Fitting a minibinder to an antitoxin surface

How does a small helical protein cover a greasy patch while accommodating the charges around it? That is the problem posed by this site on the Antitoxin Xre/MbcA/ParS-like toxin-binding domain-containing protein from Desulfuromonadia, where isoleucines, a methionine and aromatic rings lie among glutamates and an arginine.

The target sequence: MSSTALAEILGVEDQQQLPRTIVLNGLDYSAIERLAELYDLKISEFCNLLPVSQKTLERHKEKRLGIDLADHLVLLGGVYERALEVMETREYALNWLKTPNYAFSYTRPLDLLRTFAGGADVLDELGRIQHGIFV

The starting minibinder, 65 residues long: SKEEDIKEFKENMGRITQLAKVMDDTKKLIKAFKKLSKKFLKKYPKEGKKIVEEAAEEFEKALKK

Predicted starting complex, target first:
């Protein structure tokens, strides 16, 4: 059930080359479109997970996304892949991400993804589910 | 320690109860509940009984929604 989707979502040929690609080339704008679709979010909703406005993102349609934004997209892609791995289906993964959770003070896991620290907390909780509940 | 084991058990039961809100795979959730409860009761057969009963009540509520 492992997925090769992260590289495909982000528009790179090899996931192991992600750090180099981000530093040297950035990511293509289509990564935003693919991630929004993956999360079943309108672009406007997806932008709430990013440290930039939707207007700023629209201006980047013809440019590569810079390092900081690209790193954030890597986080979002990785969280989705991990949630899918743990929950087994896209429907369950998205439900989990979008449902207020007492482990996050009744904040949605999705809403924590705006920051790297919040993303780490979400990944840790998914690990606790996988290794404490489902194994 | 016993206190740490109780805390971990309660946290994991809370996770199972939360998962009941987001997934319909009831058989998988019941299996997880049974496995964790059995393991905990094996280690704490007397003290753990009430703790497991309380967790079961919350889990059963979550399955009903």
């Amino acid at each position: 059930m492992s997925s090769t989707a992260l590289a495909e979502i982000l528009g790179v040929e090899d996931q192991q080359q992600l750090p180099r690609t981000i530093v040297l080339n950035g990511l293509d704008y289509s990564a935003i479109e693919r991630l929004a679709e993956l999360y079943d979010l309108k672009i406007s909703e997806f932008c709430n997970l990013l440290p930039v406005s939707q207007k700023t993102l629209e201006r980047h349609k013809e440019k590569r996304l810079g390092i900081d934004l690209a790193d954030h997209l890597v986080l979002l892609g990785g969280v989705y892949e991990r949630a899918l791995e743990v929950m087994e289906t896209r429907e369950y993964a998205l439900n989990w991400l979008k449902t207020p959770n007492y482990a996050f003070s009744y904040t949605r896991p999705l809403d924590l993804l705006r920051t790297f620290a919040g993303g780490a907390d979400v990944l840790d909780e998914l690990g606790r589910i996988q290794h404490g509940i489902f194994v | 320690s016993k206190e740490e084991d109780i805390k971990e058990f309660k946290e994991n039961m809370g996770r199972i109860t939360q998962l009941a809100k987001v997934m319909d795979d009831t058989k998988k959730l019941i299996k997880a509940f049974k496995k964790l409860s059995k393991k905990f009761l094996k280690k704490y057969p007397k003290e753990g009984k009430k703790i497991v009963e309380e967790a079961a009540e919350e889990f059963e509520k979550a399955l009903k929604k």

Every structure and every effect on binding described here comes from computation, not experiment. Binder residues are spelled out (leucine 19), while target residues take three-letter names (Phe134). Each trial mutates the running best, and its mutations carry forward only if the variant ranks higher.

What does changing alanine 32 to glutamate and lysine 35 to phenylalanine do to the interaction? Both sit in the binder's second helix, where the alanine rests on Ile133 and the lysine hydrogen-bonds to the backbone of Val135. The predicted interaction loosens greatly, and no reliable bound arrangement emerges. A charge beside Ile133 and a lost hydrogen-bond donor are both plausible causes.

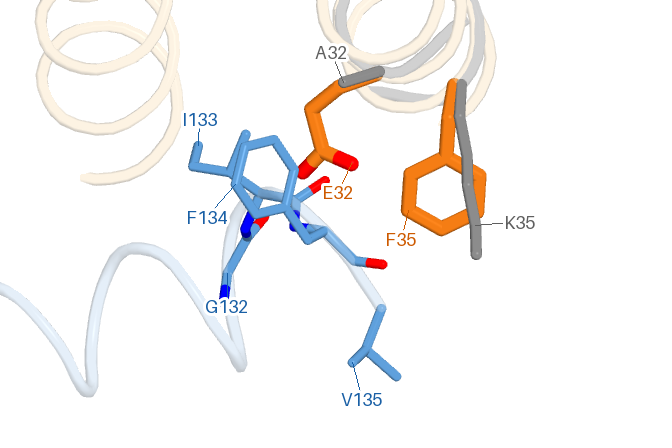
Alanine 32 to glutamate and lysine 35 to phenylalanine near Ile133 and Val135, with old side chains gray, new ones orange and target residues blue. Each close-up shows one of several predicted models, with close polar atoms joined by dashes; the discussion ignores those that don't recur across predictions.

What's the verdict on asparagine 12 to tryptophan with valine 22 to methionine? In the first helix, the asparagine touches Ile133, while the valine nestles against Asn95, Trp96 and Thr99. Unfavourable, with weaker predicted binding. The tryptophan adds Arg128 and Gly132, and the methionine reaches Tyr92, but position 22 loses Thr99 and its backbone hydrogen bond to Asn95. Arginine 15 and glutamine 18 also lose contacts, suggesting that the bulk displaces the helix.

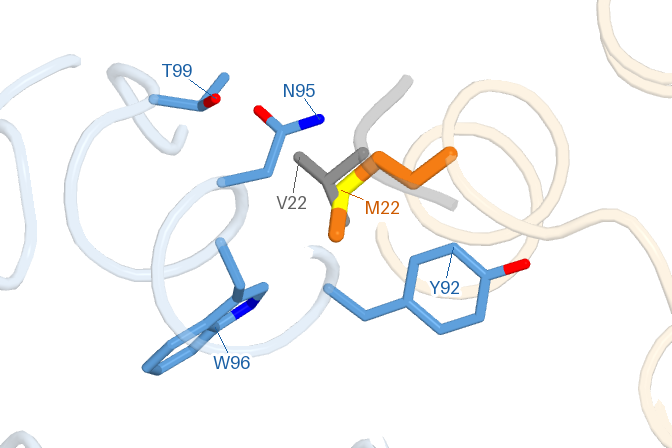
Valine 22 to methionine beside Tyr92, Asn95, Trp96 and Thr99.

How do asparagine 12 to lysine and alanine 56 to valine affect the bound state? The asparagine lies against Ile133, and the alanine, in the third helix, has no steady target contact. The modelled complex is strongly destabilised, its geometry uncertain. The lysine may be repelled by Arg128, or the valine may disturb the binder's own packing.

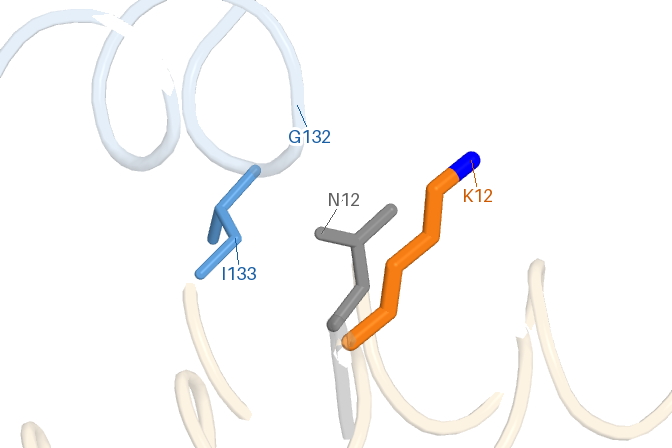
Asparagine 12 to lysine beside Gly132 and Ile133.

What happens to the interaction on changing arginine 15 to valine and lysine 28 to valine? The arginine forms a salt bridge with Glu125 and lies along Arg128 and Ile133. The lysine pairs with Glu88 and touches Phe134. The computed interaction is far looser, with no dependable placement. Valine is short and uncharged, so losing both salt bridges is a likely reason.

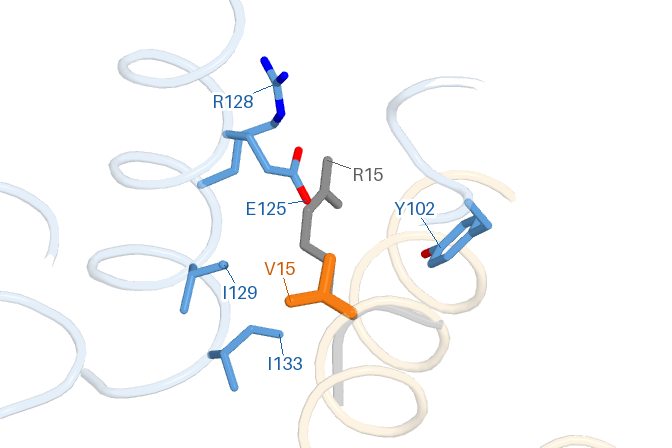
Arginine 15 to valine near Glu125, Arg128 and Ile133.

How does binding fare with glycine 14 to glutamine and methionine 23 to arginine? The glycine has no steady partner, while the methionine, in the loop after the first helix, touches Tyr92 and Phe134. Predicted binding improves, making this the running best. The glutamine meets Tyr102. The arginine keeps both aromatic contacts and adds Met87 and a salt bridge to Glu88, while aspartates 24 and 25 engage Tyr92. Arginine probably suits this spot because its long stem covers rings and its tip reaches an acid, though either mutation could contribute.

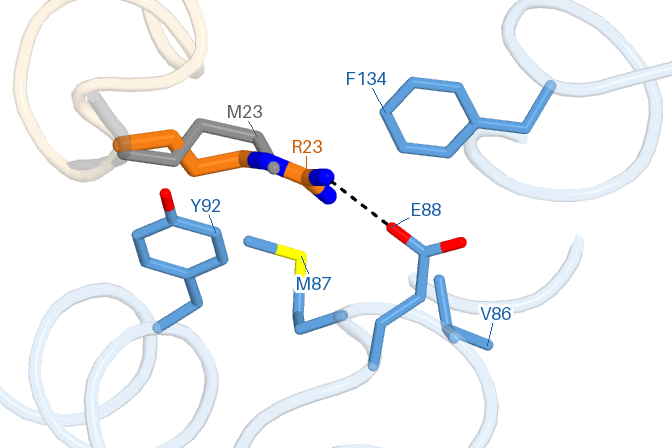
Methionine 23 to arginine among Met87, Glu88, Tyr92 and Phe134.

What is the impact of isoleucine 16 to leucine and alanine 32 to leucine on the bound state? The isoleucine sits against Ile133, which the alanine now only grazes. The modelled state is stabilised, and both mutations join the running best. Leucine 16 keeps Ile133, and leucine 32 covers Ile133 and Phe134. Leucine 29 lets go of Phe134, while arginine 23 gains a hydrogen bond to the Met87 backbone. Better coverage of the hydrophobic patch may explain the gain.

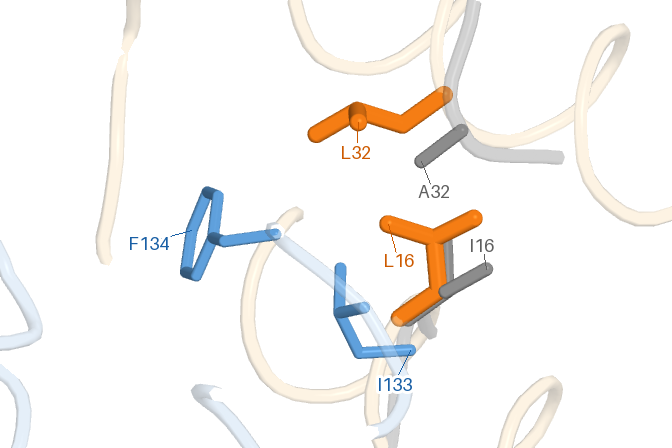
Isoleucine 16 to leucine and alanine 32 to leucine beside Ile133 and Phe134.

What do glutamine 18 to methionine and aspartate 25 to tryptophan do to the interaction? The glutamine hydrogen-bonds to the Pro100 backbone and touches Asn101. The aspartate holds Tyr92, although it lies near the like charge of Glu88. The interaction is predicted to loosen sharply, leaving no trustworthy structure. Methionine cannot replace that hydrogen bond, and tryptophan may crowd the loop.

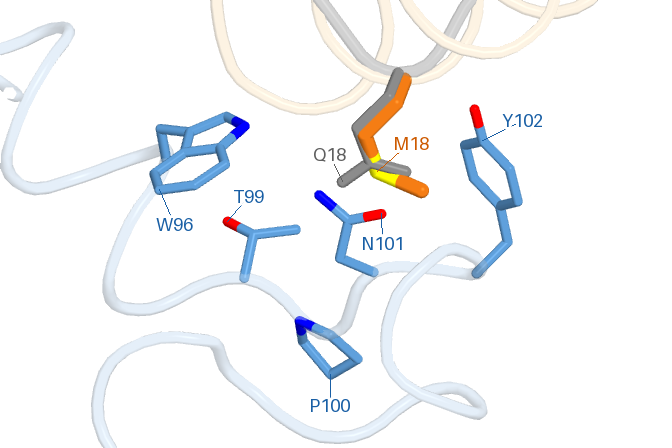
Glutamine 18 to methionine near Pro100, Asn101 and Tyr102.

What's the verdict on glutamine 14 to glycine and leucine 32 to lysine? The glutamine touches Tyr102, and the leucine spans Ile133 and Phe134. Unfavourable: computed binding weakens. The glycine loses Tyr102 and the lysine retains only Ile133, which leucine 19 now also touches. Less contact with the two aromatic rings is a reasonable explanation.

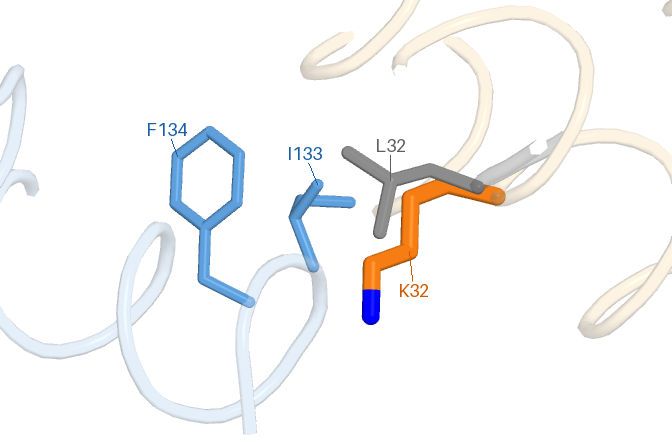
Leucine 32 to lysine beside Ile133 and Phe134.

How does the bound state respond to glutamine 14 to glycine with aspartate 25 to glycine? The original residues lean on Tyr102 and Tyr92, respectively. It is greatly destabilised in the model. Position 14 only brushes Tyr102, position 25 disengages, and arginine 23 and aspartate 24 both lose hydrogen bonds. Glycine's flexibility may unsettle the whole loop.

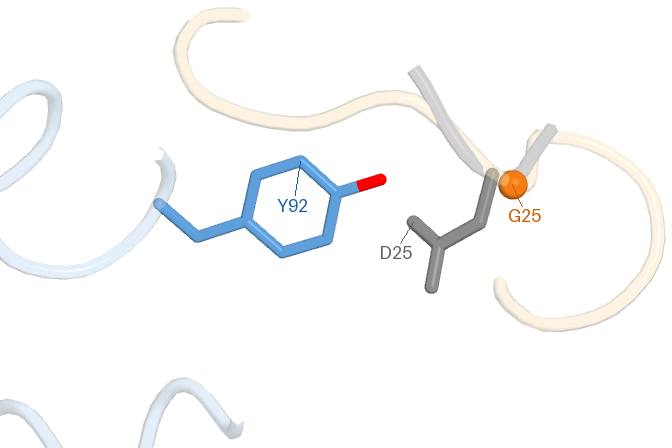
Aspartate 25 to glycine beside Tyr92.

What becomes of the interaction with valine 22 to tyrosine and aspartate 24 to phenylalanine? The valine fits against Asn95, Trp96 and Thr99, and the aspartate hydrogen-bonds to Tyr92 near Glu91. The predicted interaction is much looser, with no clear binding geometry. Tyrosine may be too large for the valine's niche, and phenylalanine's side chain cannot supply the aspartate's hydrogen bond.

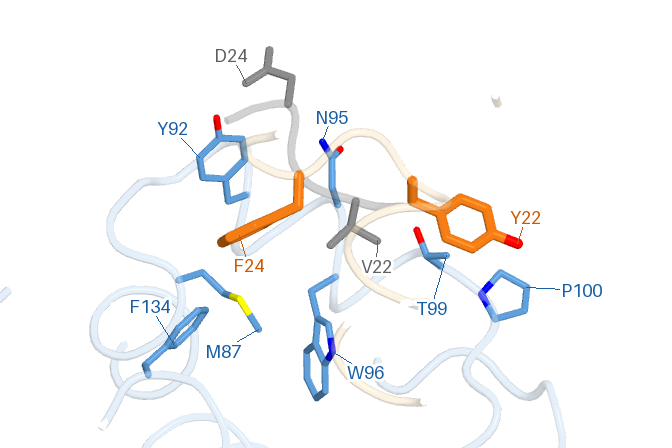
Valine 22 to tyrosine and aspartate 24 to phenylalanine near Tyr92, Asn95 and Trp96.

Where does binding stand after glutamine 14 to glycine and arginine 23 to methionine? The glutamine meets Tyr102, while the arginine links Met87, Glu88, Tyr92 and Phe134. Predicted binding is far weaker. The methionine keeps only Tyr92 and the glycine hardly reaches Tyr102, although lysine 35 regains its bond to Val135. Losing the arginine's polar anchors probably matters.

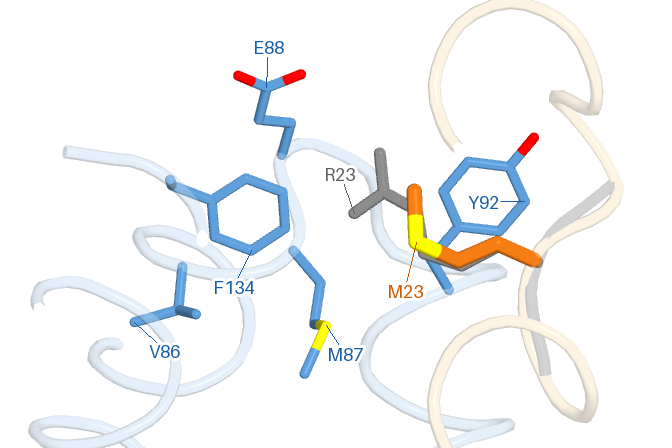
Arginine 23 to methionine among Met87, Glu88, Tyr92 and Phe134.

How would you describe the bound state after leucine 19 to alanine and lysine 35 to tryptophan? The leucine sits among Met87, Ile129 and Phe134, whereas the lysine only skims Val135. The computed complex is severely destabilised, and the binder cannot be placed with confidence. Alanine likely leaves a hydrophobic hollow unfilled, though the tryptophan may also interfere.

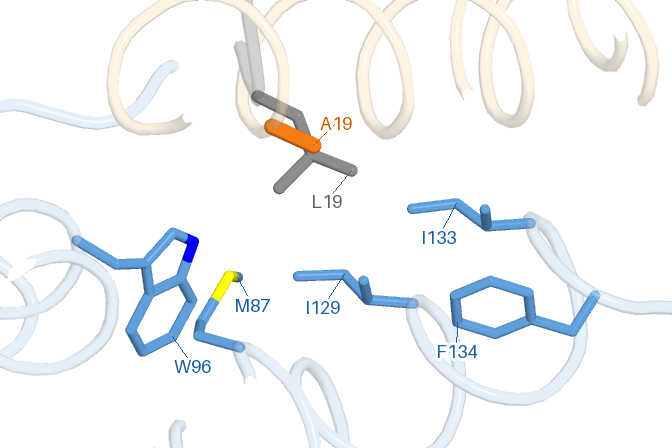
Leucine 19 to alanine near Met87, Ile129 and Phe134.

What does pairing glutamine 14 to glycine with aspartate 24 to proline do to the interaction? The glutamine contacts Tyr102, and the aspartate hydrogen-bonds to Tyr92. It loosens the modelled interaction greatly. The Tyr102 contact disappears, and proline touches Tyr92 without a hydrogen bond. Its rigid ring may also distort the loop.

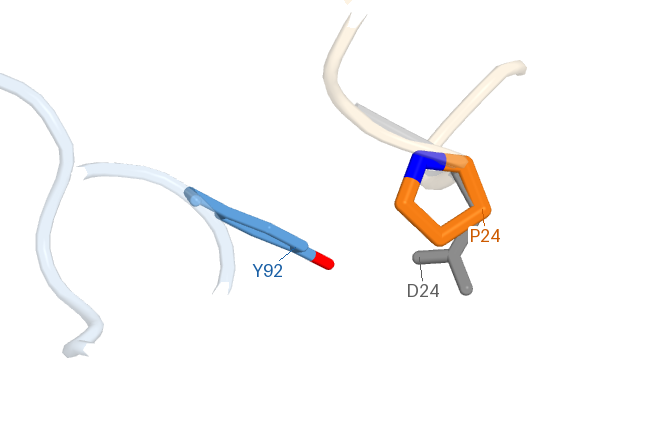
Aspartate 24 to proline beside Tyr92.

And the verdict on aspartate 24 to proline with glutamine 14 to glutamate, starting from those same tyrosine contacts? Very unfavourable, with much weaker predicted binding. The glutamate preserves contact with Tyr102, while proline scarcely reaches Tyr92. That points toward proline as the shared problem, although it is not tested alone.

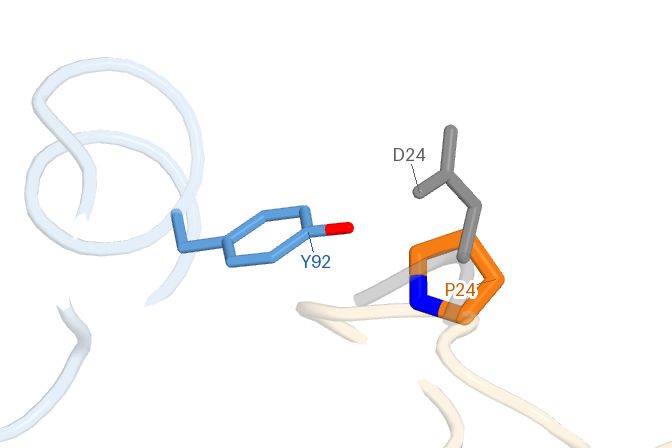
Aspartate 24 to proline, shown with Tyr92.

How do valine 22 to lysine and aspartate 25 to glutamate affect the bound state? The valine lies against Asn95, Trp96 and Thr99, and the aspartate against Tyr92. Strong destabilisation is predicted, with no settled arrangement. A long, charged lysine seems poorly suited to the valine's niche, and glutamate could bring its charge closer to Glu88.

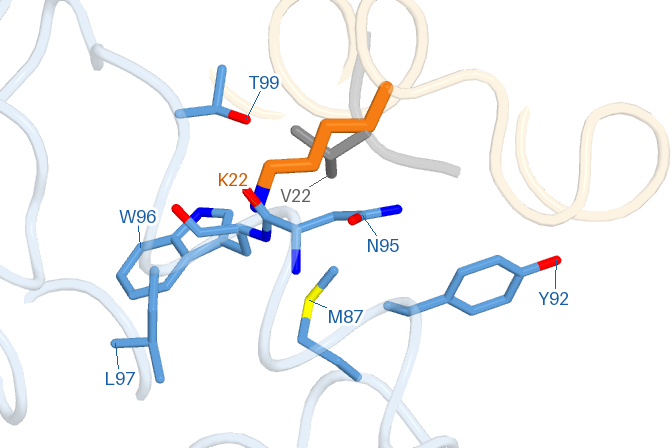
Valine 22 to lysine near Asn95, Trp96 and Thr99.

What do arginine 15 to aspartate and valine 22 to glutamine do to the interaction? The arginine pairs with Glu125 and covers Ile129 and Ile133, while the valine adjoins Trp96. The computed interaction loosens drastically, and its geometry is unresolved. Aspartate would turn attraction to Glu125 into repulsion, and glutamine may be too long or polar for its position.

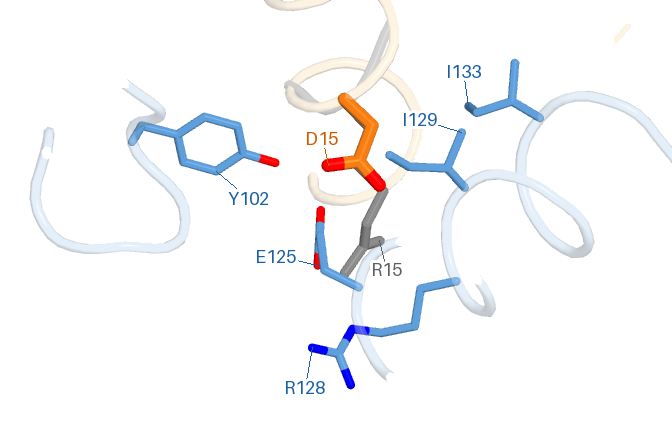
Arginine 15 to aspartate near Glu125, Arg128, Ile129 and Ile133.

How does binding fare with asparagine 12 to aspartate and valine 22 to glycine? The asparagine now touches Gly132 and Ile133, and the valine still sits by Trp96. Predicted binding is much weaker, without a credible bound structure. Glycine removes packing surface and may fray the helix, while aspartate could be costly to shield from water.

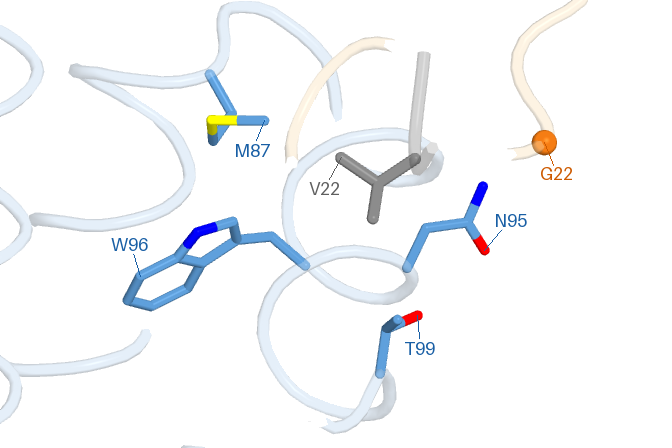
Valine 22 to glycine near Asn95, Trp96 and Thr99.

What is the impact of methionine 13 to alanine and lysine 21 to leucine on the bound state? Both lie in the first helix without steady target contacts. The modelled state is stabilised, and this variant becomes the running best. Neither new residue engages the target. Glutamine 18 gains Tyr102, and arginine 15 loses its packing against Glu125 but keeps the salt bridge. These contacts do not readily explain the improvement.

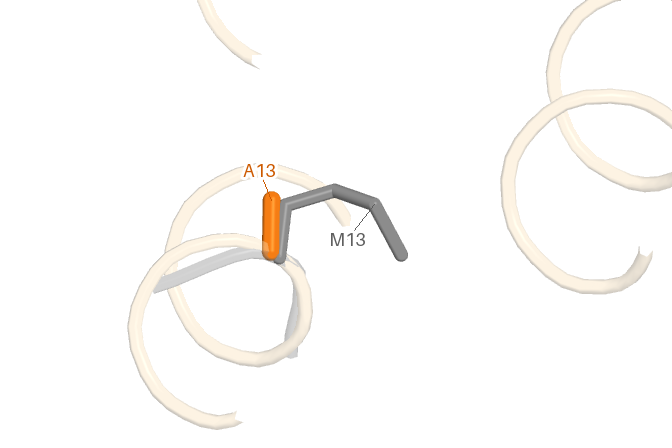
Methionine 13 to alanine, with no target residue close enough to draw.

What happens to the interaction with leucine 19 to lysine and arginine 23 to histidine? The leucine contacts Met87, Ile129 and Phe134, and the arginine bridges to Glu88 across Tyr92 and Phe134. The predicted interaction is far looser, with no reliable placement. Lysine would put a charge in hydrophobic surroundings, and the shorter, mostly neutral histidine is unlikely to keep the salt bridge.

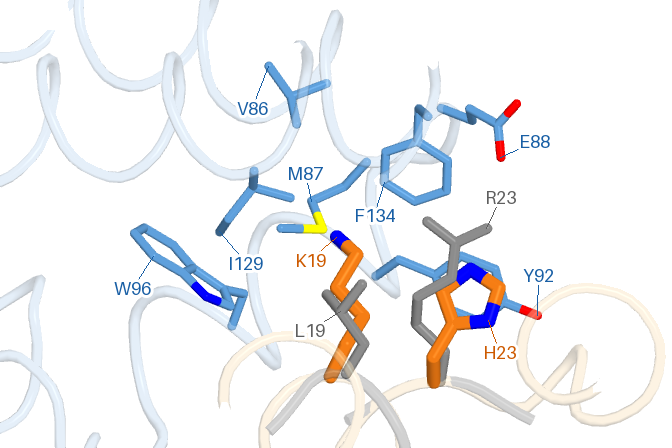
Leucine 19 to lysine and arginine 23 to histidine near Met87, Glu88, Ile129 and Phe134.

The best design overall combines methionine 13 to alanine, glycine 14 to glutamine, isoleucine 16 to leucine, lysine 21 to leucine, methionine 23 to arginine and alanine 32 to leucine. It ranks far above the start, with a confidently predicted interface.

Its sequence: SKEEDIKEFKENAQRLTQLALVRDDTKKLIKLFKKLSKKFLKKYPKEGKKIVEEAAEEFEKALKK

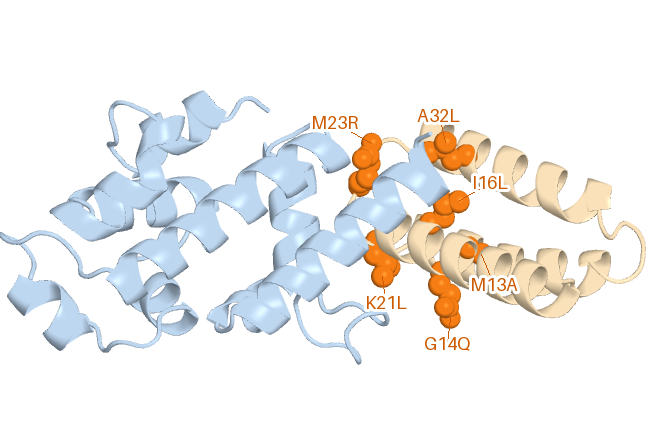
The final complex, with the target pale blue, the binder pale orange and side chains that differ from the start as orange spheres.

So what does this target want? Because mutations come in pairs, individual preferences are inferences. The predictions favour a hydrophobic centre, with leucines 16, 19 and 32 covering Met87, Ile129, Ile133 and Phe134, and a compact valine 22 beside Trp96. Around it they favour long, positive side chains that both pack and form salt bridges: arginine 15 to Glu125, and arginine 23 and lysine 28 to Glu88. Asparagine 12 borders Ile133, glutamines 14 and 18 meet the stretch from Pro100 to Tyr102, and aspartates 24 and 25 hold Tyr92 despite nearby acids.

The predictions argue against charges at binder positions 19 and 32, against enlarging or stripping away the side chain at 22, against giving up the salt bridges, and against glycine, proline or bulky aromatics in place of the loop's aspartates.